Designing a minibinder for an iron-sulfur cluster biosynthesis protein

How can a small protein cover a site where oily and aromatic side chains lie among acidic and polar loops? Burying the former is generally favorable, while burying the latter costs energy unless new partners replace water. The site belongs to an iron-sulfur cluster biosynthesis family protein from Paenibacillaceae.

Target sequence: MIKMEVSPLAARRLRDNLGNQPGVIKLYYDTEGCGCDGVNTLLIQSQKGQFDLPIDAGDLSFVVDQQHQIFYEDTLWLDAEENYPTFKLSGKSSTYSTNVQLRDMRQASAI

Starting binder, 69 residues: HKKPFKKSSKEDREFFRYMIYLYDEYLEKGNPSEEGIELLRRIFILMINGGDRDEVYSLYEEFLEVINQ

This is the structural model for those sequences.
């Protein structure tokens, strides 16, 4: 099981975006939107998918697709900066991305 | 001189897609072992983070040895 160390600022932003609605945060490696490389993305979904596995992020509900879990180290850090809406995802040996976007798919479905 | 793995390269992108297929087959039809899964994880971490290209292929050869023993 992956452990996600979420900084206080990152956790606050995630909780603010979750609001009072049910939701899970999915770590997703998106290969469809990029012509050359995939991008690490955070998706908020109403519920976990059939093949989603839990990520240990304390009281935050994080998941990753079974196929994607092989892309990541056993421990990850998720950080944020005050002046940017994006997140930083890193591990012990790698910086995965400094520009992780959060997309709330619950509102896209409802609207 | 180390060369990074780059999915913007056609060769490296095709290898990445092949490794996804190989992983899916290994889980579904192979006899997955902890050793085999750990080698695949090391390979994928290098591939998605622009790691050393020669190390990717070296670990791939090691993975092939594990699944053929």
């Amino acid at each position: 099981m992956i452990k996600m160390e979420v900084s206080p600022l990152a956790a606050r932003r995630l909780r603010d975006n979750l609001g009072n609605q049910p939701g899970v945060i999915k770590l997703y490696y998106d290969t469809e939107g990029c012509g050359c490389d995939g991008v690490n993305t955070l998706l908020i979904q109403s519920q976990k998918g059939q093949f989603d596995l839990p990520i240990d992020a304390g009281d935050l509900s994080f998941v990753v697709d079974q196929q994607h879990q092989i892309f990541y180290e056993d421990t990850l850090w998720l950080d944020a900066e005050e002046n940017y809406p994006t997140f930083k995802l890193s591990g012990k040996s790698s910086t995965y991305s400094t520009n992780v976007q959060l997309r709330d798919m619950r509102q896209a479905s409802a609207i | 001189h180390k060369k990074p793995f780059k999915k913007s390269s056609k060769e490296d992108r095709e290898f990445f897609r092949y490794m996804i297929y190989l992983y899916d087959e290994y889980l579904e039809k192979g006899n997955p072992s902890e050793e085999g899964i750990e080698l695949l994880r090391r390979i994928f971490i290098l591939m998605i983070n622009g790691g050393d290209r020669d190390e990717v292929y070296s670990l791939y050869e090691e993975f092939l040895e594990v699944i053929n023993q």

Nothing here is measured in a laboratory: structures and binding outcomes are all computed. Each mutant makes swaps in the best binder so far, called the template, and is compared with it. The template changes only when a mutant scores above it.

Mutant 1. Problem: What does I48L+N49V do in helix 2? Solution: The modelled interface deteriorates. Leu48 keeps isoleucine's contacts with target Tyr29, Phe71 and Tyr96 and adds Tyr72, while Val49 still meets target Ser94 and Tyr96. Farther away, binder Lys7 loses its salt bridge to target Asp37. The local contacts do not explain the decline.

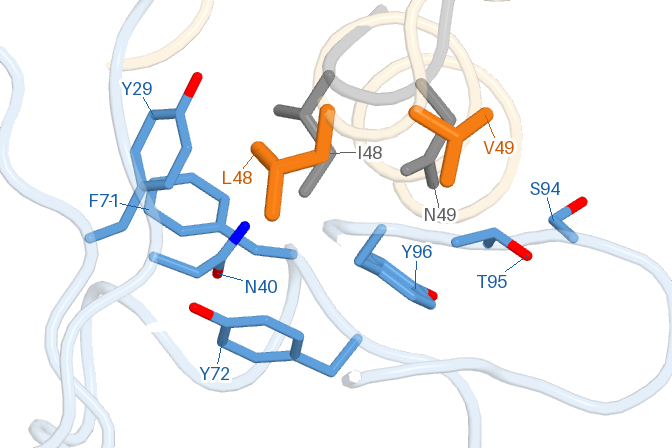
I48L+N49V near target Tyr29, Phe71 and Tyr96, with old side chains gray, new ones orange and target residues blue. Each close-up shows one of several predicted models, with close polar atoms joined by dashes; the text counts only contacts that most of the models share.

Mutant 2. Problem: How does I20S+R41M fare? Solution: It is predicted to be very harmful, leaving no reliable binding arrangement. In the template, Ile20 of helix 1 rests on target Phe71, and Arg41 of helix 2 hydrogen-bonds to the target backbone at Gln69 and Tyr72. Serine offers little oily surface and methionine cannot donate those bonds, so either loss could matter.

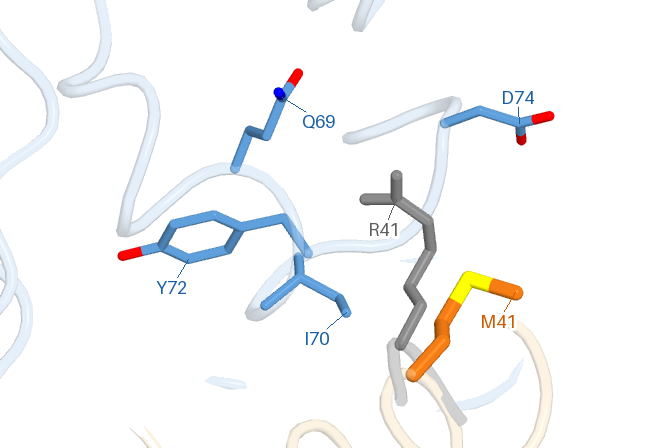
R41M beside target Gln69, Ile70 and Tyr72.

Mutant 3. Problem: What follows from I37V+I45K in helix 2? Solution: The mutant scores far below the template and cannot be placed with confidence. Binder Ile37 only grazes target Ile70, whereas Ile45 lies against target Tyr72 and Glu73. Lysine might seem to suit that glutamate, but perhaps covers the tyrosine poorly.

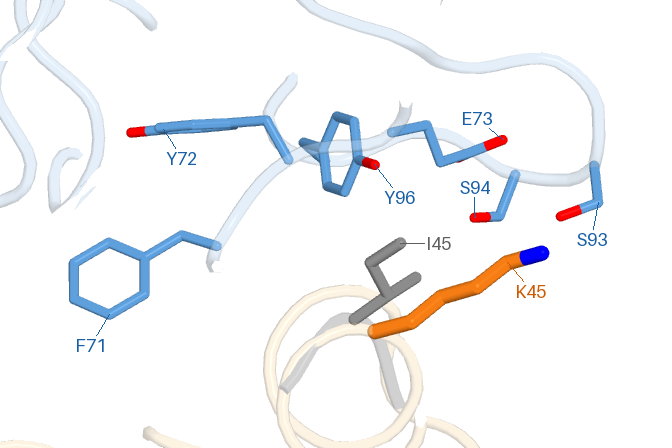
I45K beside target Tyr72 and Glu73.

Mutant 4. Problem: How does K7R+Y23S+I37Y+N49I compare? Solution: It is expected to hurt. In the binder's loop, Arg7 keeps the hydrogen bond to target Tyr29 but trades Asp37 for Gly35 and the Asp30 backbone. Ser23 gives up tyrosine's packing against target Gln67 and Ile70, Tyr37 leans on that isoleucine, and Ile49 keeps asparagine's partners. Binder Arg41 gains a salt bridge to target Asp74, but binder Phe16, Asp24 and Arg41 lose links to target Phe71, Gln67 and Gln69, respectively. The losses apparently outweigh the gains.

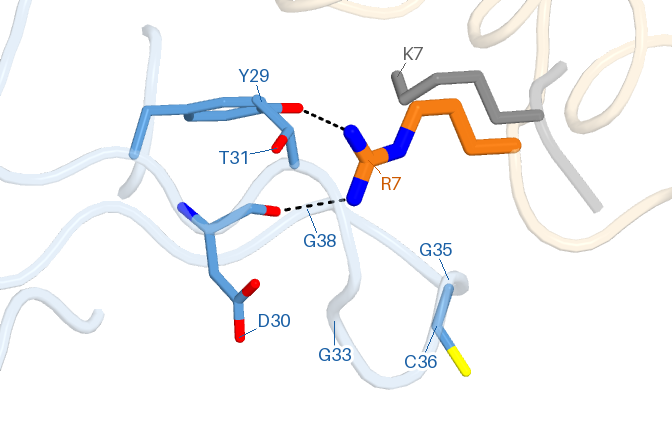
K7R with target Tyr29, Asp30 and Gly35.

Mutant 5. Problem: What is the effect of L40K+F44L in helix 2? Solution: The modelled interface deteriorates sharply, and no dependable complex emerges. Both original residues cover target Ile70, and Phe44 also meets target Phe71. A charge and a smaller side chain probably suit this oily patch poorly.

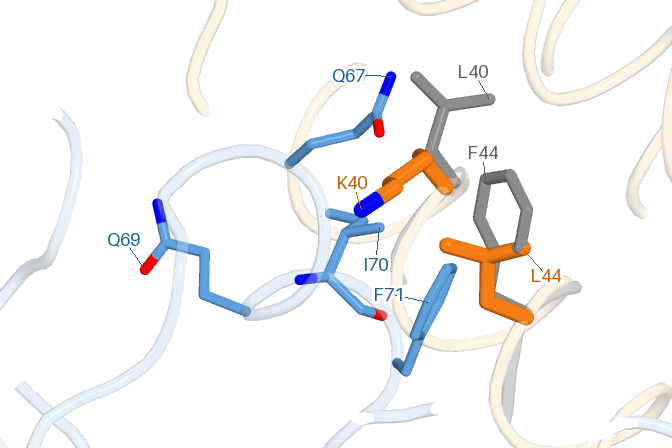
L40K+F44L laid onto the template's pose, near target Ile70 and Phe71.

Mutant 6. Problem: Where does R41L+I45K+I48W+N49M rank? Solution: It scores far below the template, with its placement uncertain. Leucine cannot make Arg41's hydrogen bonds to the target backbone, lysine brings charge toward target Tyr72, and tryptophan may crowd the target rings around binder position 48. No single swap can be blamed.

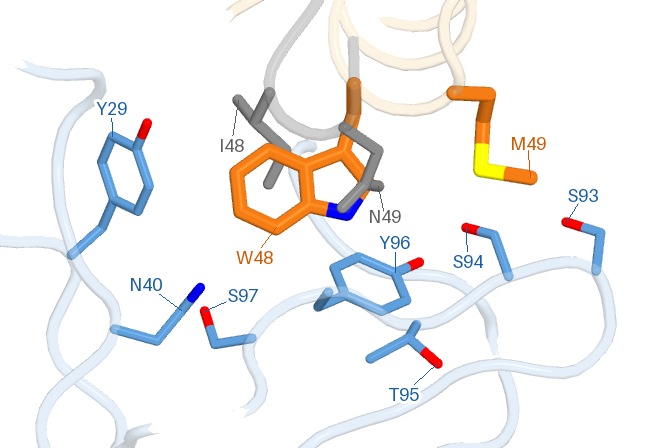
I48W+N49M near target Tyr29, Ser94 and Tyr96.

Mutant 7. Problem: What happens with Y23L+I45Y+I48W+N49G? Solution: The set is expected to hurt badly, and yields no convincing complex. Large rings replace the isoleucines facing target Tyr72 and Tyr96, and may not fit. Leucine also removes the ring beside target Gln67, while glycine may loosen helix 2.

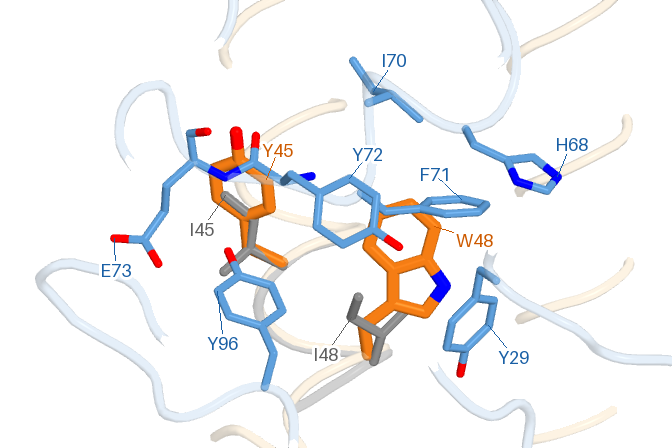
I45Y+I48W laid onto the template's pose, near target Phe71, Tyr72 and Tyr96.

Mutant 8. Problem: What does K7M+R41K do? Solution: The pair is predicted to be helpful, and this mutant becomes the template. Met7 gives up the hydrogen bond to target Tyr29 and the salt bridge to Asp37, but keeps packing and a backbone hydrogen bond with that aspartate. Lys41 loses the bond to target Gln69, retains Ile70 and the Tyr72 backbone, and adds Glu73 packing and an Asp74 salt bridge. These acidic partners may repay the losses.

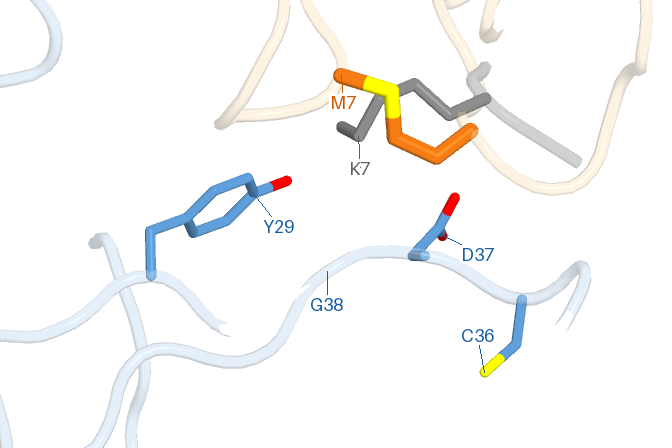
K7M with target Tyr29 and Asp37.

Mutant 9. Problem: How does K6R+S8R+L27K+G36A fare? Solution: The modelled interface improves, and all these swaps carry forward. In the loop, Arg8 keeps serine's backbone hydrogen bond to target Asp37, adding a salt bridge to it and packing along Cys36 and Asp37. This charge pairing plausibly contributes most, since Arg6, like the lysine before it, only brushes target Asp37, Lys27 just reaches target Gln66 and Gln67, and Ala36 makes no lasting contact.

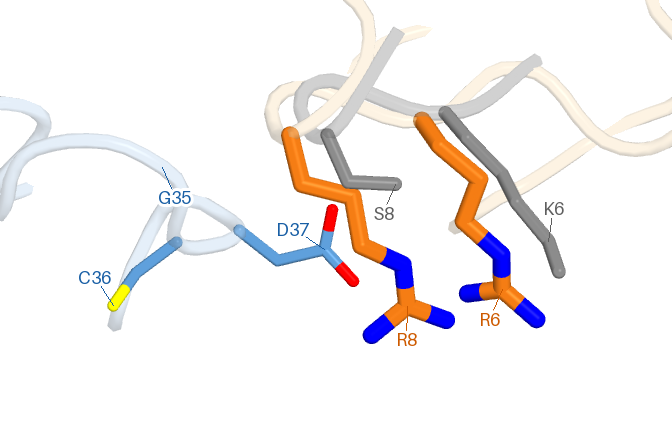
K6R+S8R beside target Gly35, Cys36 and Asp37.

Mutant 10. Problem: What follows from R6K+F44Y+I45E+I48R? Solution: It is predicted to be severely harmful, with no trustworthy fit. Binder position 6 is peripheral, but Phe44, Ile45 and Ile48 together cover target Ile70, Phe71, Tyr72 and Tyr96. Burying a hydroxyl and charges there is probably costly.

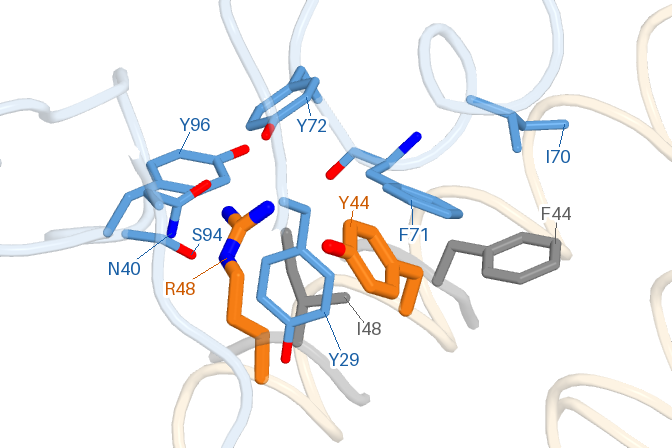
F44Y+I48R laid onto the template's pose, near target Ile70, Phe71 and Tyr96.

Mutant 11. Problem: Where does R17F+K41R rank? Solution: It scores above the template and replaces it. In helix 1, Phe17 settles against target Thr31, whereas arginine had no stable partner, and binder Met7 now reaches that threonine too. The restored Arg41 keeps target Ile70 and exchanges Glu73 packing and the Asp74 salt bridge for a hydrogen bond to the Tyr72 backbone, which Lys41 no longer makes in the outgoing template. Either swap could supply the gain.

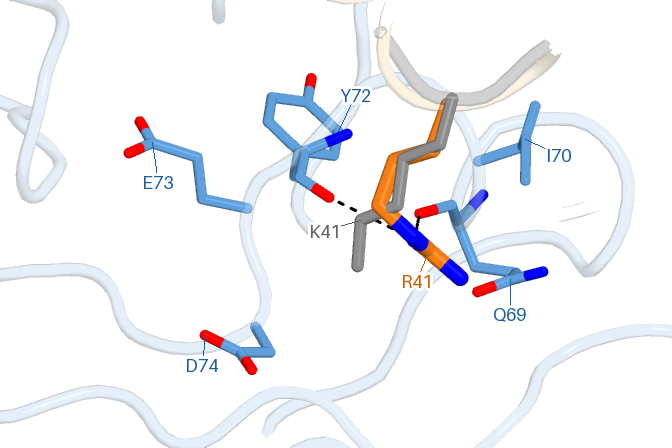
K41R with target Ile70, Tyr72, Glu73 and Asp74.

Mutant 12. Problem: What is the effect of Y23H+F44R? Solution: The modelled interface deteriorates greatly, leaving the binder's position unresolved. Both original rings touch target Ile70. Histidine is smaller and more polar than tyrosine, and arginine brings charge to target Ile70 and Phe71, so both may spoil hydrophobic packing.

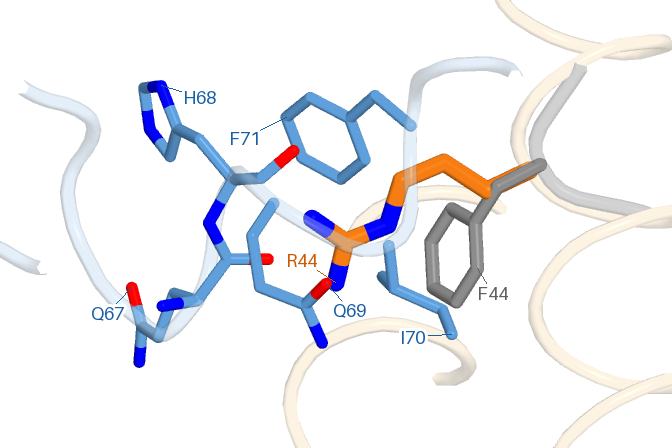
F44R laid onto the template's pose, near target Ile70 and Phe71.

Mutant 13. Problem: How does D24S+N49M compare? Solution: It scores far below the template. Ser24 in helix 1 preserves aspartate's hydrogen bond to target Gln67, and Met49 keeps target Tyr96 while adding Ser94. Binder Lys27 loses the hydrogen bond it now makes to target Gln66 in the template, but these modest changes hardly explain so large a drop.

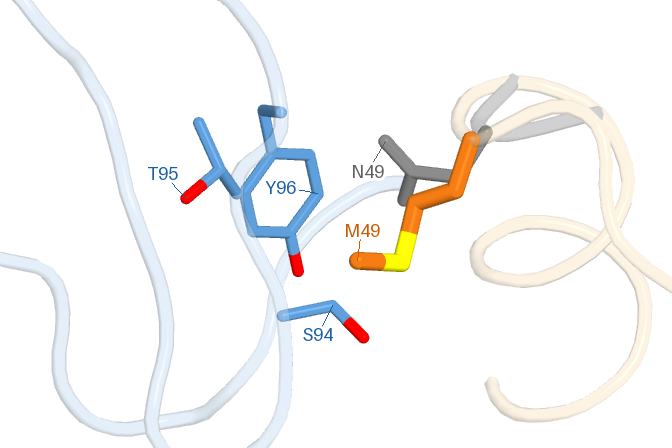
N49M beside target Ser94, Thr95 and Tyr96.

Mutant 14. Problem: What happens with R13G+I48K? Solution: The pair is expected to hurt greatly, and no credible complex results. Glycine removes Arg13's hydrogen bond to the backbone of target Thr31 and may destabilize helix 1. Lysine puts a charge where Ile48 nestles among target Tyr29, Phe71, Tyr72 and Tyr96, probably a poor exchange.

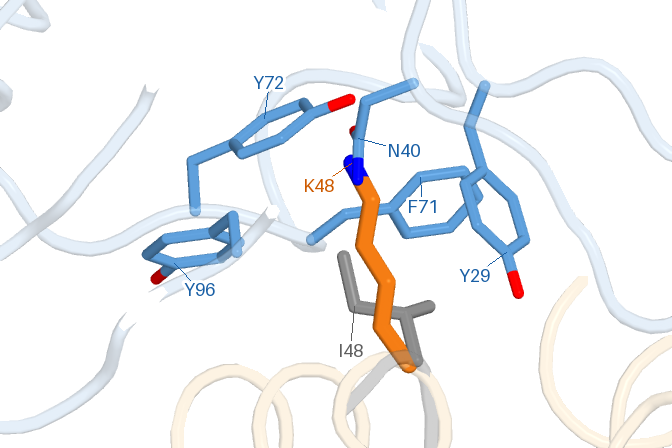
I48K laid onto the template's pose, among target Tyr29, Phe71, Tyr72 and Tyr96.

Mutant 15. Problem: What does F16Y+F44V do? Solution: It is predicted to be very harmful, giving no clear binding orientation. Binder Phe16 and Phe44 meet target Phe71 from different helices, and also touch target Tyr29 and Ile70, respectively. Valine may leave a gap, and tyrosine's hydroxyl may be hard to accommodate.

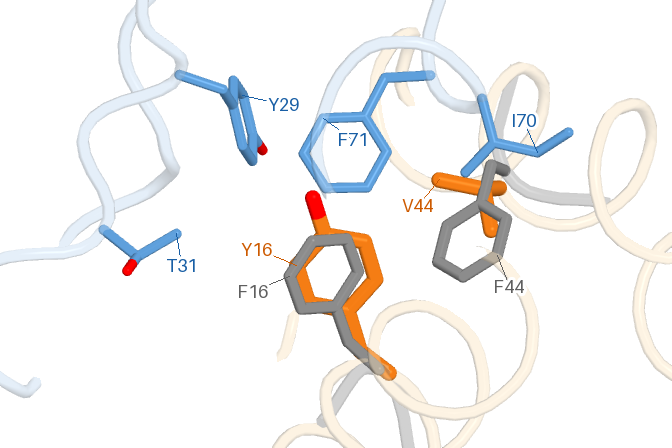
F16Y+F44V laid onto the template's pose, near target Tyr29, Ile70 and Phe71.

Mutant 16. Problem: How does K27M+F44L fare? Solution: It scores far below the template and lacks a reliable placement. Methionine cannot reproduce Lys27's hydrogen bond to target Gln66. Leucine is still oily, but may lack the broad, flat face needed against target Ile70 and Phe71.

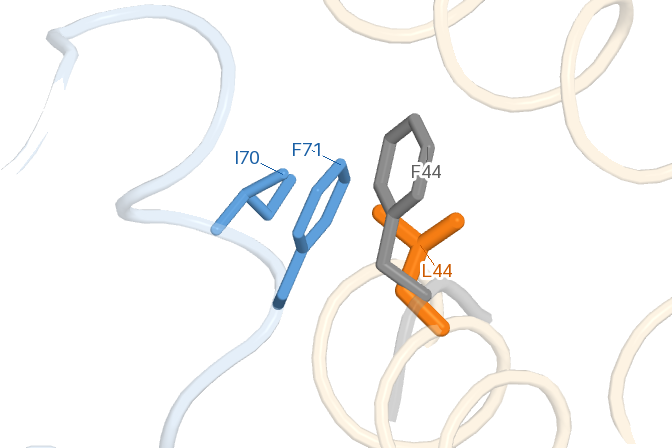
F44L beside target Ile70 and Phe71.

Mutant 17. Problem: What follows from M7E+R8H+R41M+N49T? Solution: The modelled interface deteriorates severely, and the docking becomes uncertain. Glutamate may repel target Asp37, while mostly neutral histidine is unlikely to keep Arg8's salt bridge to it. Methionine forfeits the hydrogen bond to the backbone of target Tyr72, and threonine changes the shape facing target Tyr96.

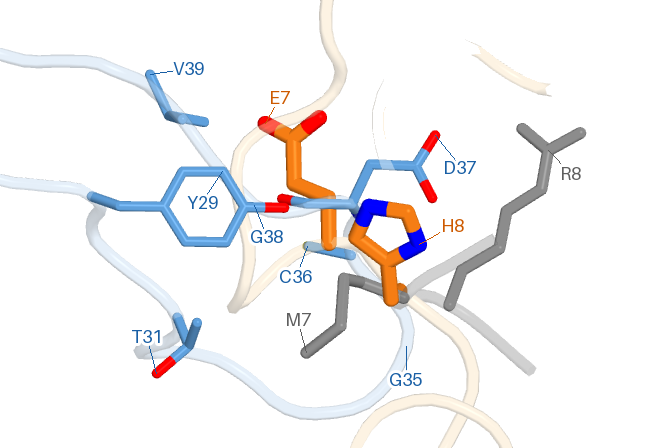
M7E+R8H laid onto the template's pose, near target Gly35, Cys36 and Asp37.

The best design overall is mutant 11, which is predicted to be far better than the start and differs from it by K6R+K7M+S8R+R17F+L27K+G36A.

Final sequence: HKKPFRMRSKEDREFFFYMIYLYDEYKEKGNPSEEAIELLRRIFILMINGGDRDEVYSLYEEFLEVINQ

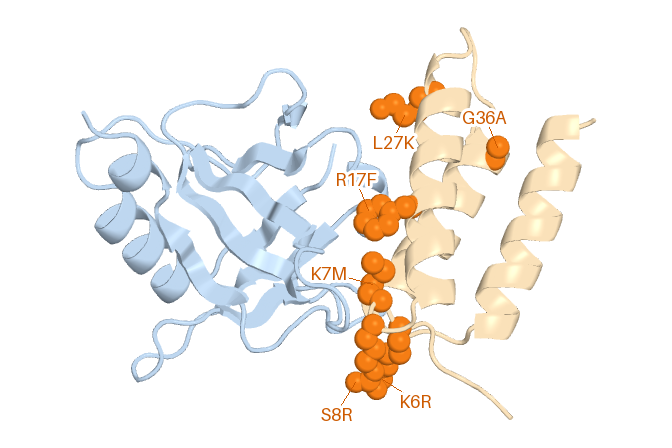
The final complex, with the target pale blue, the binder pale orange and side chains that differ from the start as orange spheres.

What does this target want from a binder? The predictions favor a hydrophobic center: rings at binder positions 16, 23 and 44 and isoleucines at 20, 45 and 48, together covering target Tyr29, Ile70, Phe71, Tyr72 and Tyr96. Binder Met7 and Phe17 extend that packing to target Thr31.

Around the center, they favor matched polar partners. Binder Arg8 pairs with target Asp37, binder Asp24 and Lys27 bond to target Gln67 and Gln66, and binder Arg13 reaches the target backbone. Binder position 41 appears to suit a positive hydrogen-bond donor, either arginine or lysine.

Because swaps always come in groups, rules for single positions remain inferences. Still, every mutant that replaces binder Phe44, Ile45, Ile48 or Asn49 scores below its template. The predictions favor keeping those residues, and avoiding charge or extra bulk in the center, a smaller side chain at 44, and a nonpolar one at 41 or 49.